# Side-chain replacements in a nanobody designed against a DUF1801 protein

The target was a DUF1801 domain-containing protein, possibly represented here by a single domain. Its site comprised a helix near the N-terminus, a short strand and the adjoining loops. All structures and effects on binding were computed, so they are plausible estimates rather than measurements.

Target sequence: MAVAEKLSVVDIYMDRLQHGRKAEIETLRHLILDAVPGLDEAIKWNAPSFGLGDDRLTMRIHPGDRLQLILHRGAKAGADDFFRFEDPDRIIAWAAPDRGVVTFKDAADLKEKSDVLPEILRRWVACTTR

Starting nanobody (VHH), numbered sequentially along the chain: QVQLQESGGGLVQAGGSLRLSCAASEHTSNIVVVGWFRQAPGKEREFVAAILVFSGKTYYADSVKGRFTISRDNAKRTQYLQMSSLKPEDTAVYYCAAAELVQDDPELKLKTYWGQGTQVTVSS

In silico complex, binder last:
Amino acid sequence: MAVAEKLSVVDIYMDRLQHGRKAEIETLRHLILDAVPGLDEAIKWNAPSFGLGDDRLTMRIHPGDRLQLILHRGAKAGADDFFRFEDPDRIIAWAAPDRGVVTFKDAADLKEKSDVLPEILRRWVACTTR
Amino acid sequence: QVQLQESGGGLVQAGGSLRLSCAASEHTSNIVVVGWFRQAPGKEREFVAAILVFSGKTYYADSVKGRFTISRDNAKRTQYLQMSSLKPEDTAVYYCAAAELVQDDPELKLKTYWGQGTQVTVSS
Repeated sequence: MAVAEKLSVVDIYMDRLQHGRKAEIETLRHLILDAVPGLDEAIKWNAPSFGLGDDRLTMRIHPGDRLQLILHRGAKAGADDFFRFEDPDRIIAWAAPDRGVVTFKDAADLKEKSDVLPEILRRWVACTTR
Repeated sequence: QVQLQESGGGLVQAGGSLRLSCAASEHTSNIVVVGWFRQAPGKEREFVAAILVFSGKTYYADSVKGRFTISRDNAKRTQYLQMSSLKPEDTAVYYCAAAELVQDDPELKLKTYWGQGTQVTVSS
């Protein structure tokens, strides 16, 4: 079960990160990368960020013990008034039709949302990367 | 700026060992990762190994895993590459590298410093 490790800028960021929920951040990071193969990862706005070409999923982990995942369209935000995204599990709080926030209150909440989040993320990236 | 000084290269027979050293000229808290790259004639420079300065976690290219070991003495600002079971395909110029975090950058931009390179030649 040996997996070749690849060094990324997110590994470097995490190495130095002082955060009470560091283990949960790593769990969410790996869930995202496993859910959508081929995502690029980087640091944007002082947090892990993920996309294809440009960013679509960005964590918000500051200040304090915050852990949120922001679904967004980066430079394409607000360009389509008819954009809609189905959220039948209602785990996304929408700030705009193309900007949503998933909040993880604690480790148990992260575990619970992990059942549905991969499918949500695959659809988000697929419908926003075109 | 940070200057890197490499040593330990040379000619060795296949199956042999070499230890490369690389020392940095300045103290800086902003070096966050150090490593080794190599470049064979006619090829692009490729990653060999890296070590994270804070935790000491290590990373290796698949081609060298199990044969090469990177280590660092933070007090001496020196990293080492212990090369064992050397093969002719390991023949290359080996470059020491250190990455400095650009201060106050919310995107974690890095500035990389390179050594001059040291030749490693593995004969059959």

Initially, the binder's CDR1 lay against Ile12 and Arg16 of the target helix, while CDR2 met target Lys6, Leu7 and Asp15. CDR3 spanned the helix and target residues Ile43 to Asn46. Each step modified the current lead, meaning the best design up to that point, and was compared with it.

## Step 1. L52R and E107D

The predicted outcome of L52R with E107D was a large loss of binding, and both were discarded. Binder Leu52 had packed against target Asp15, and binder Glu107 against target Lys44. Although the new charges looked complementary to those partners, the variant could not be placed reliably on the target, leaving the cause unresolved.

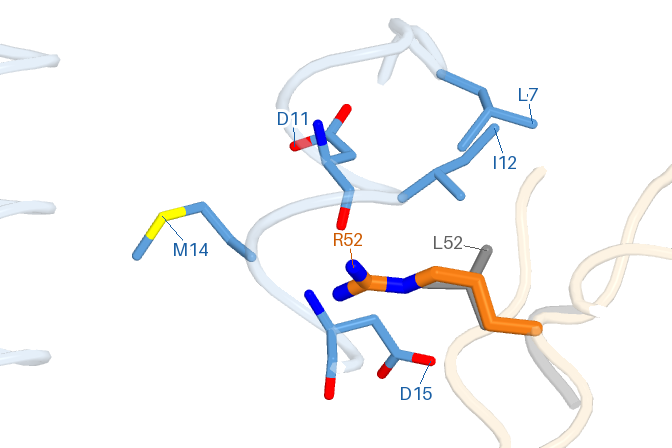
L52R overlaid on the earlier pose near target Leu7, Ile12 and Asp15, with the old side chain gray, the new one orange and target residues blue. Only one of the repeated predictions is pictured each time, with dashes for its possible hydrogen bonds; the text follows the consensus of the predictions, so the two can differ.

## Step 2. S29D and P106Y

Next to the current lead, the S29D/P106Y variant was predicted to bind better, and it became the new lead. Binder position 29 made no stable contact in either form. Tyr106 retained proline's packing and backbone hydrogen bond with target Trp45, lost the bond to Asn46, and added packing against Lys44. The pose shifted, with binder Leu108 leaving target Val9 and Ile12 and forming a backbone hydrogen bond with Ile43. Closer pairing with the strand may have helped, although neither replacement was tested alone.

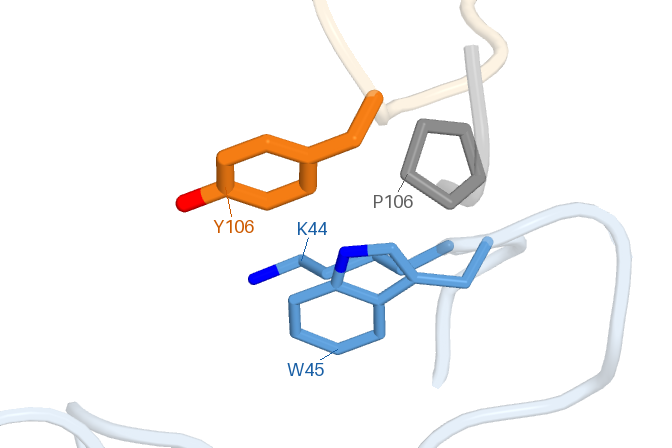
P106Y beside target Lys44 and Trp45, with the old binder overlaid on the new pose.

## Step 3. A99K and E107L

Binding was modelled for A99K with E107L, which neither helped nor hurt, so the lead stood. Binder Ala99 had grazed target Val3, whereas lysine found no consistent partner. Leu107 packed against target Lys44 as glutamate had, suggesting that this contact did not require a negative charge.

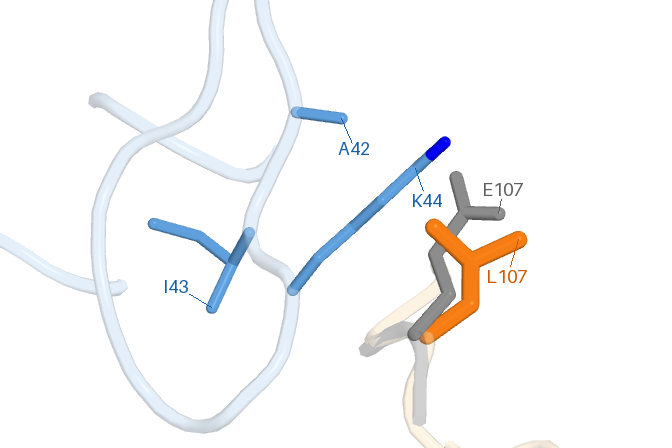
E107L beside target Ala42, Ile43 and Lys44.

## Step 4. S55G and A99V

The computed outcome of S55G with A99V was no real change in binding, and neither was kept. Glycine removed the hydrogen bond from binder Ser55 to target Asp15, while Val99 packed against target Val3 more fully than alanine. The effects may have cancelled, or both may have been small.

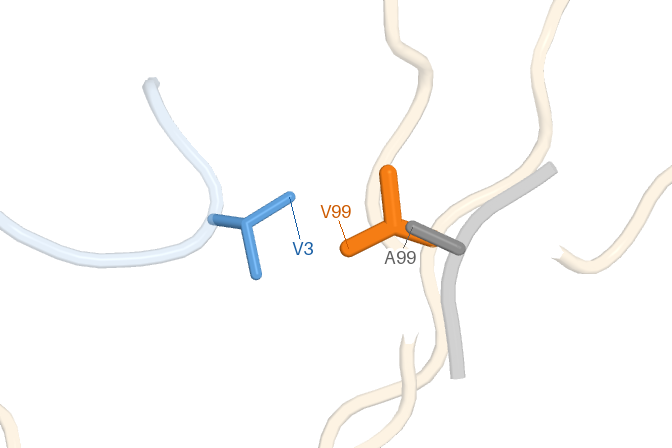
A99V beside target Val3.

## Step 5. L101F and L110I

Relative to the current lead, the L101F/L110I variant was expected to bind better, and both replacements were carried forward. Binder Leu101 had touched target Ile12 and Arg16; phenylalanine also reached Val9 and Tyr13. Binder Ile110 kept leucine's contact with target Val9 but lost Ile12. The broad aromatic ring plausibly covered this largely hydrophobic helix face better, though its contribution was not isolated.

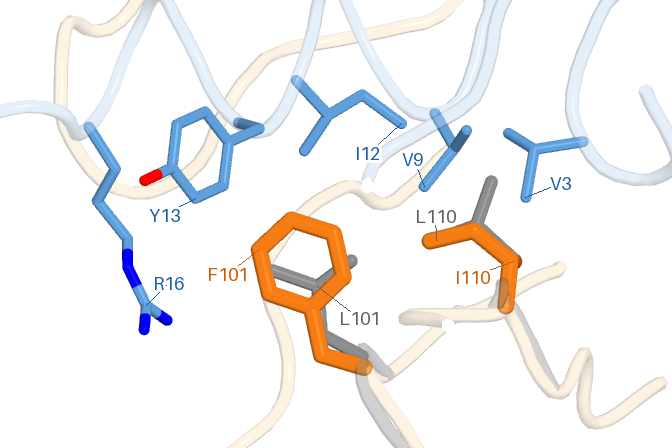
L101F and L110I with target Val3, Val9, Ile12, Tyr13 and Arg16.

## Step 6. F54I and Y106P

In the model, F54I with Y106P hurt binding severely, and the lead was retained. Binder Ile54 preserved packing on target Arg16 and added packing and a backbone hydrogen bond with Asp15. The restored Pro106, however, only brushed target Ile43 to Asn46. Backbone bonds from binder positions 106 and 108 to target Trp45 and Ile43 disappeared, suggesting that CDR3 had loosened from the strand.

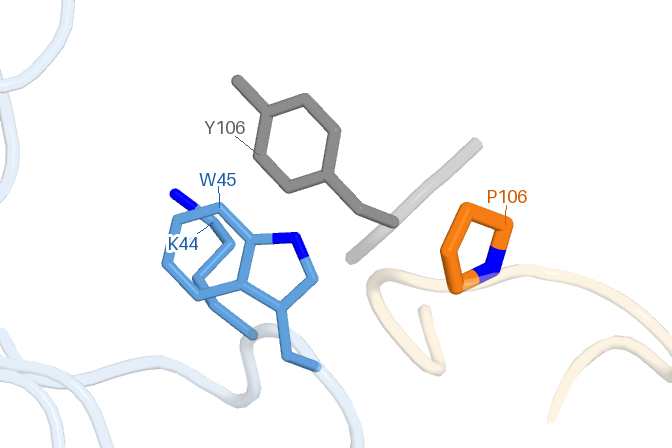
Y106P beside target Lys44 and Trp45.

## Step 7. A50D and F54L

A50D with F54L produced no real change in predicted binding and was not adopted. Binder position 50 remained marginal, with aspartate skimming target Ala4 as well as Leu7. Binder Leu54 lay against target Arg16 as phenylalanine had, so an aromatic ring appeared unnecessary there.

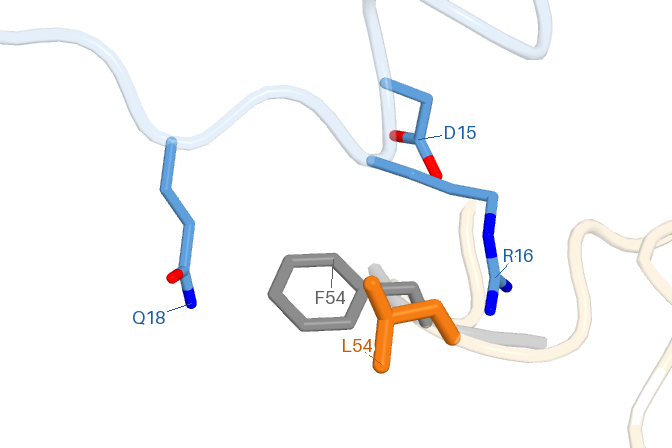
F54L near target Asp15, Arg16 and Gln18.

## Step 8. N30K and A99M

Compared with the current lead, the N30K/A99M variant showed better computed binding and took its place. Binder position 30 had no lasting contact before or after. Met99 packed against target Val3, which alanine had scarcely reached. Binder Ile110 moved from target Val9 to Val3, and binder Phe101 also left Val9. Flexible, nonpolar methionine may have suited Val3, but valine had made that contact without a net gain, and an indirect effect of Lys30 remained possible.

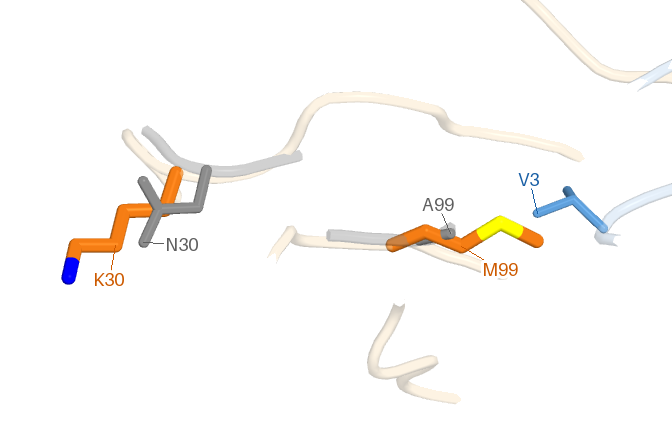
A99M and N30K, shown with target Val3.

## Step 9. V32L and S55Y

Modelled binding was greatly hurt by V32L with S55Y, and both were dropped. Binder Leu32 retained valine's contacts with target Ile12 and Arg16. Tyr55 exchanged serine's hydrogen bond to target Asp15 for packing there and a bond to Gln18. Elsewhere, binder Leu52 left target Leu7, and binder Asp62 lost its salt bridge to target Lys6, perhaps because the added bulk displaced that side of the nanobody.

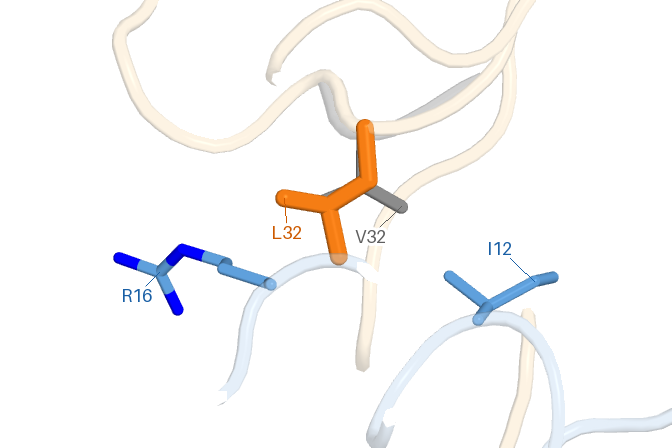
V32L beside target Ile12 and Arg16.

## Step 10. F54G and F101Y

The expected outcome of F54G with F101Y was a loss of binding, leaving the lead unchanged. Glycine abolished the packing of binder Phe54 on target Arg16. Binder Tyr101 kept target Ile12 and reached Arg16, but hydrogen-bonded to the backbone of Tyr13 instead of packing against it. The new polar bond may not have compensated for the lost packing.

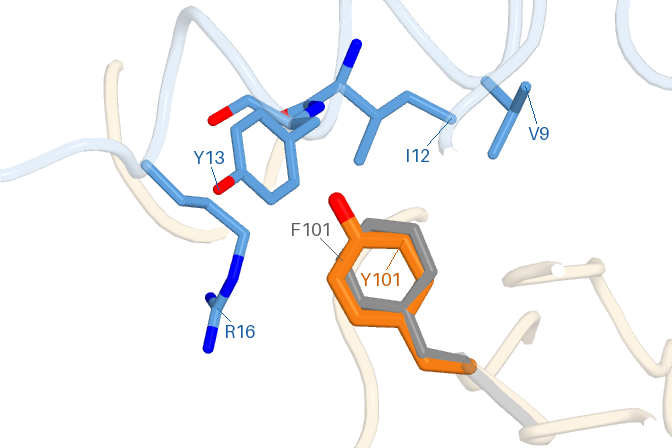
F101Y among target Val9, Ile12, Tyr13 and Arg16.

## Step 11. V32G and F54I

Next to the current lead, the V32G/F54I variant was predicted to bind worse and was set aside. Binder Gly32 hardly reached target Ile12 and Arg16, where valine had packed. Binder Ile54 traded packing on target Arg16 for a backbone hydrogen bond to Asp15. Further backbone bonds formed nearby, but apparently could not replace side-chain coverage of the helix.

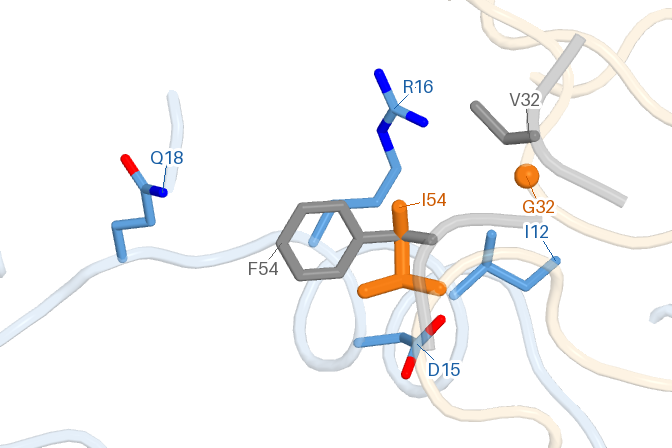
F54I and V32G near target Ile12, Asp15, Arg16 and Gln18.

## Step 12. Y106E and L108F

Binding was computed for Y106E with L108F, which weakened it, so neither was retained. Binder Glu106 maintained both interactions with target Trp45 but lost tyrosine's packing on Lys44, despite its complementary charge. Binder Phe108 kept leucine's hold on target Ile43 and added Tyr13. Either the missing ring at 106 or crowding at 108 could have been responsible.

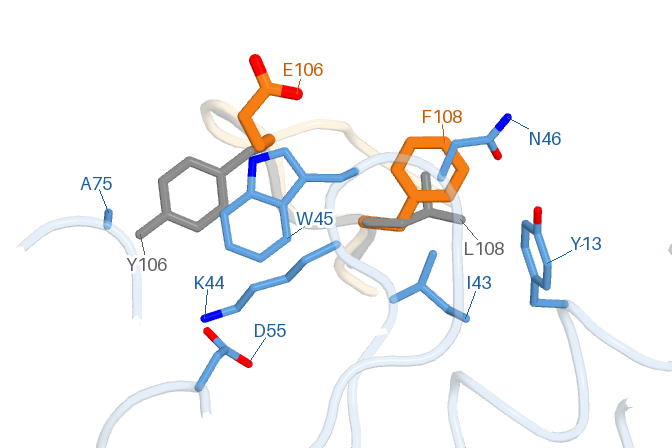
Y106E and L108F near target Tyr13, Ile43, Lys44 and Trp45.

## Step 13. S55N and L108Y

The modelled outcome of S55N with L108Y was a large loss of binding, and the lead stood. Like serine, binder Asn55 hydrogen-bonded to target Asp15. Binder Tyr108 preserved the packing and backbone bond with target Ile43 and also reached Tyr13. These contacts did not explain the loss.

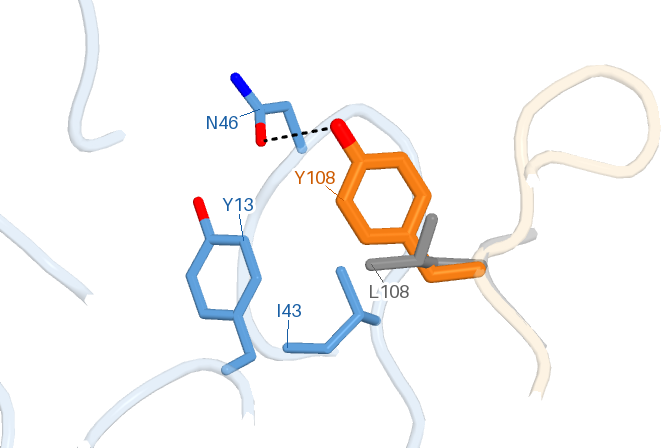
L108Y beside target Tyr13, Ile43 and Asn46.

## Step 14. V32E and Y59V

Against the current lead, the V32E/Y59V variant was expected to bind about equally well and was not carried forward. Binder Glu32 gave up valine's packing on target Ile12 but stayed against Arg16, adding a salt bridge. At binder position 59, valine touched target Lys6 where tyrosine had touched Leu7. Charge pairing may have offset the lost hydrophobic contact.

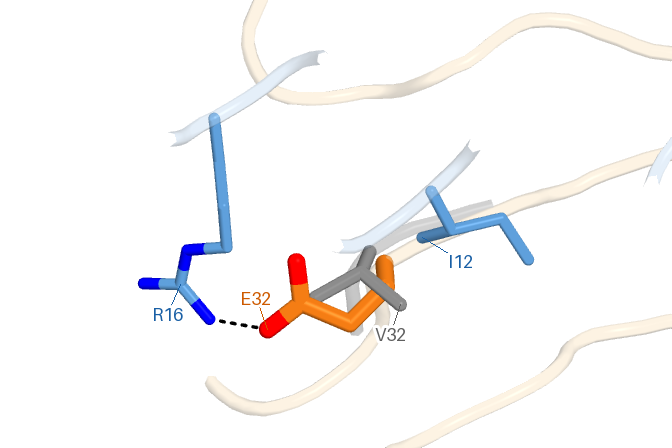
V32E beside target Ile12 and Arg16.

## Step 15. L52T and F101M

L52T with F101M hurt predicted binding, and both were discarded. Binder Thr52 added a hydrogen bond to its packing on target Asp15 but lost leucine's contact with Leu7. Binder Met101 met target Ile12 and Tyr13, as phenylalanine had. Reduced coverage of Leu7, or exchanging a rigid ring for a flexible chain, may have been costly.

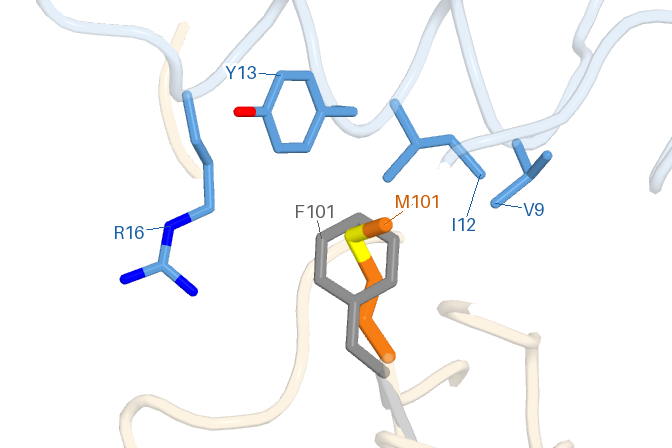
F101M among target Val9, Ile12, Tyr13 and Arg16.

## Step 16. Y59L and L108G

The computed outcome of Y59L with L108G was a loss of binding, so the lead was kept. Binder Leu59 preserved the contact with target Leu7. Gly108 retained the backbone bond to target Ile43 but lacked a side chain to pack there, and binder Phe101 slipped from target Ile12 to Val9. This lost packing probably outweighed new hydrogen bonds from binder Tyr106 to target Lys44 and Asp55.

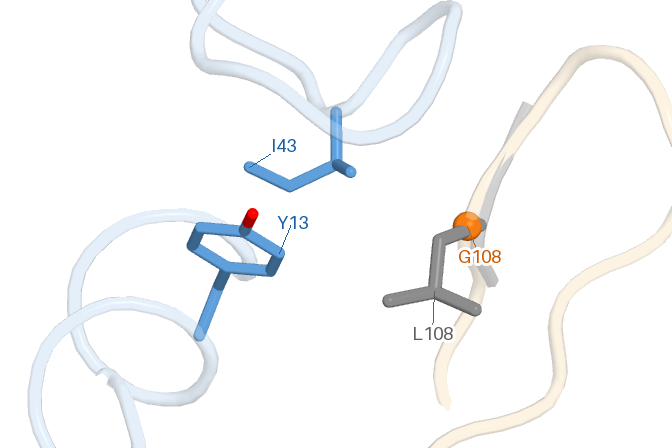
L108G beside target Tyr13 and Ile43.

## Step 17. F101A and L108F

Next to the current lead, the F101A/L108F variant was predicted to bind far worse and was not adopted. Binder Ala101 lost the ring's packing on target Ile12 and Tyr13 and merely grazed Arg16. Binder Phe108 spread across target Val9, Ile12, Tyr13 and Ile43 but lost the backbone bond to Ile43. It seemingly occupied the vacated helix surface at the expense of strand pairing.

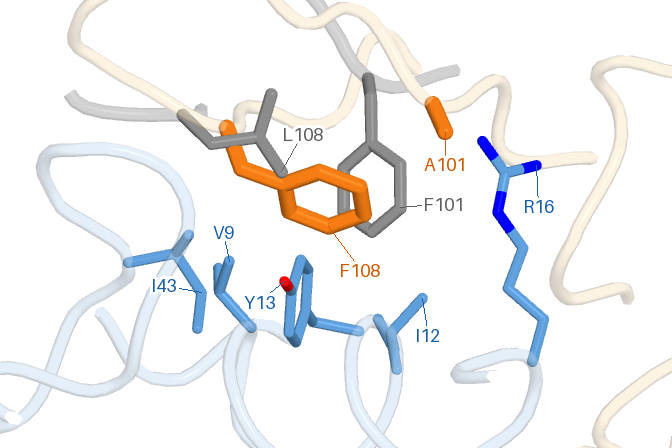
L108F and F101A with target Val9, Ile12, Tyr13, Arg16 and Ile43.

## Final design and preferences of the target

The best design came from step 8 and carried S29D, N30K, A99M, L101F, P106Y and L110I. It had a confidently modelled interface and was predicted to bind far better than the starting nanobody.

Final sequence: QVQLQESGGGLVQAGGSLRLSCAASEHTDKIVVVGWFRQAPGKEREFVAAILVFSGKTYYADSVKGRFTISRDNAKRTQYLQMSSLKPEDTAVYYCAAMEFVQDDYELKIKTYWGQGTQVTVSS

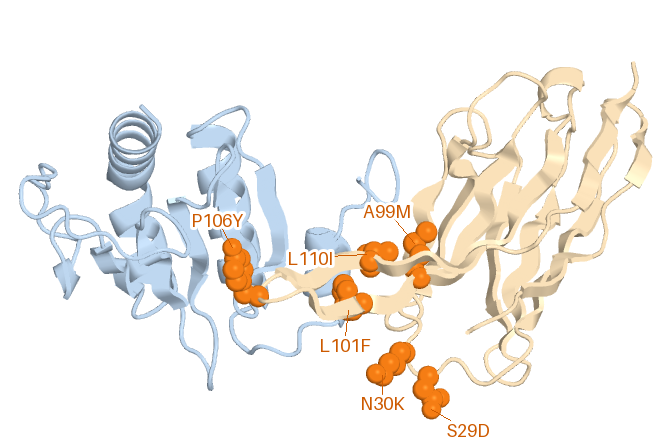
The final complex, with the target pale blue, the binder pale orange and side chains differing from the start as orange spheres.

Because replacements came in pairs, preferences at single positions remained inferences. The predictions favored a CDR3 that bridged helix and strand: Phe101 on target Ile12 and Tyr13, Tyr106 on target Lys44 and Trp45, and medium-sized, aliphatic Leu108 on target Ile43, with backbone hydrogen bonds at 106 and 108. Nonpolar Met99 and Ile110 covered target Val3.

Outside CDR3, they favored Leu52 against target Leu7 and Asp15, and a small residue at binder position 55. Target Arg16 accepted phenylalanine or leucine at binder position 54, and valine or glutamate at 32.

The predictions argued against glycine at binder positions 32, 54 and 108, aromatic rings at 108, larger residues at 55, and replacing Leu52, Phe101 or Tyr106. Overall, they favored preserving nonpolar packing and strand pairing over adding hydrogen bonds at their expense.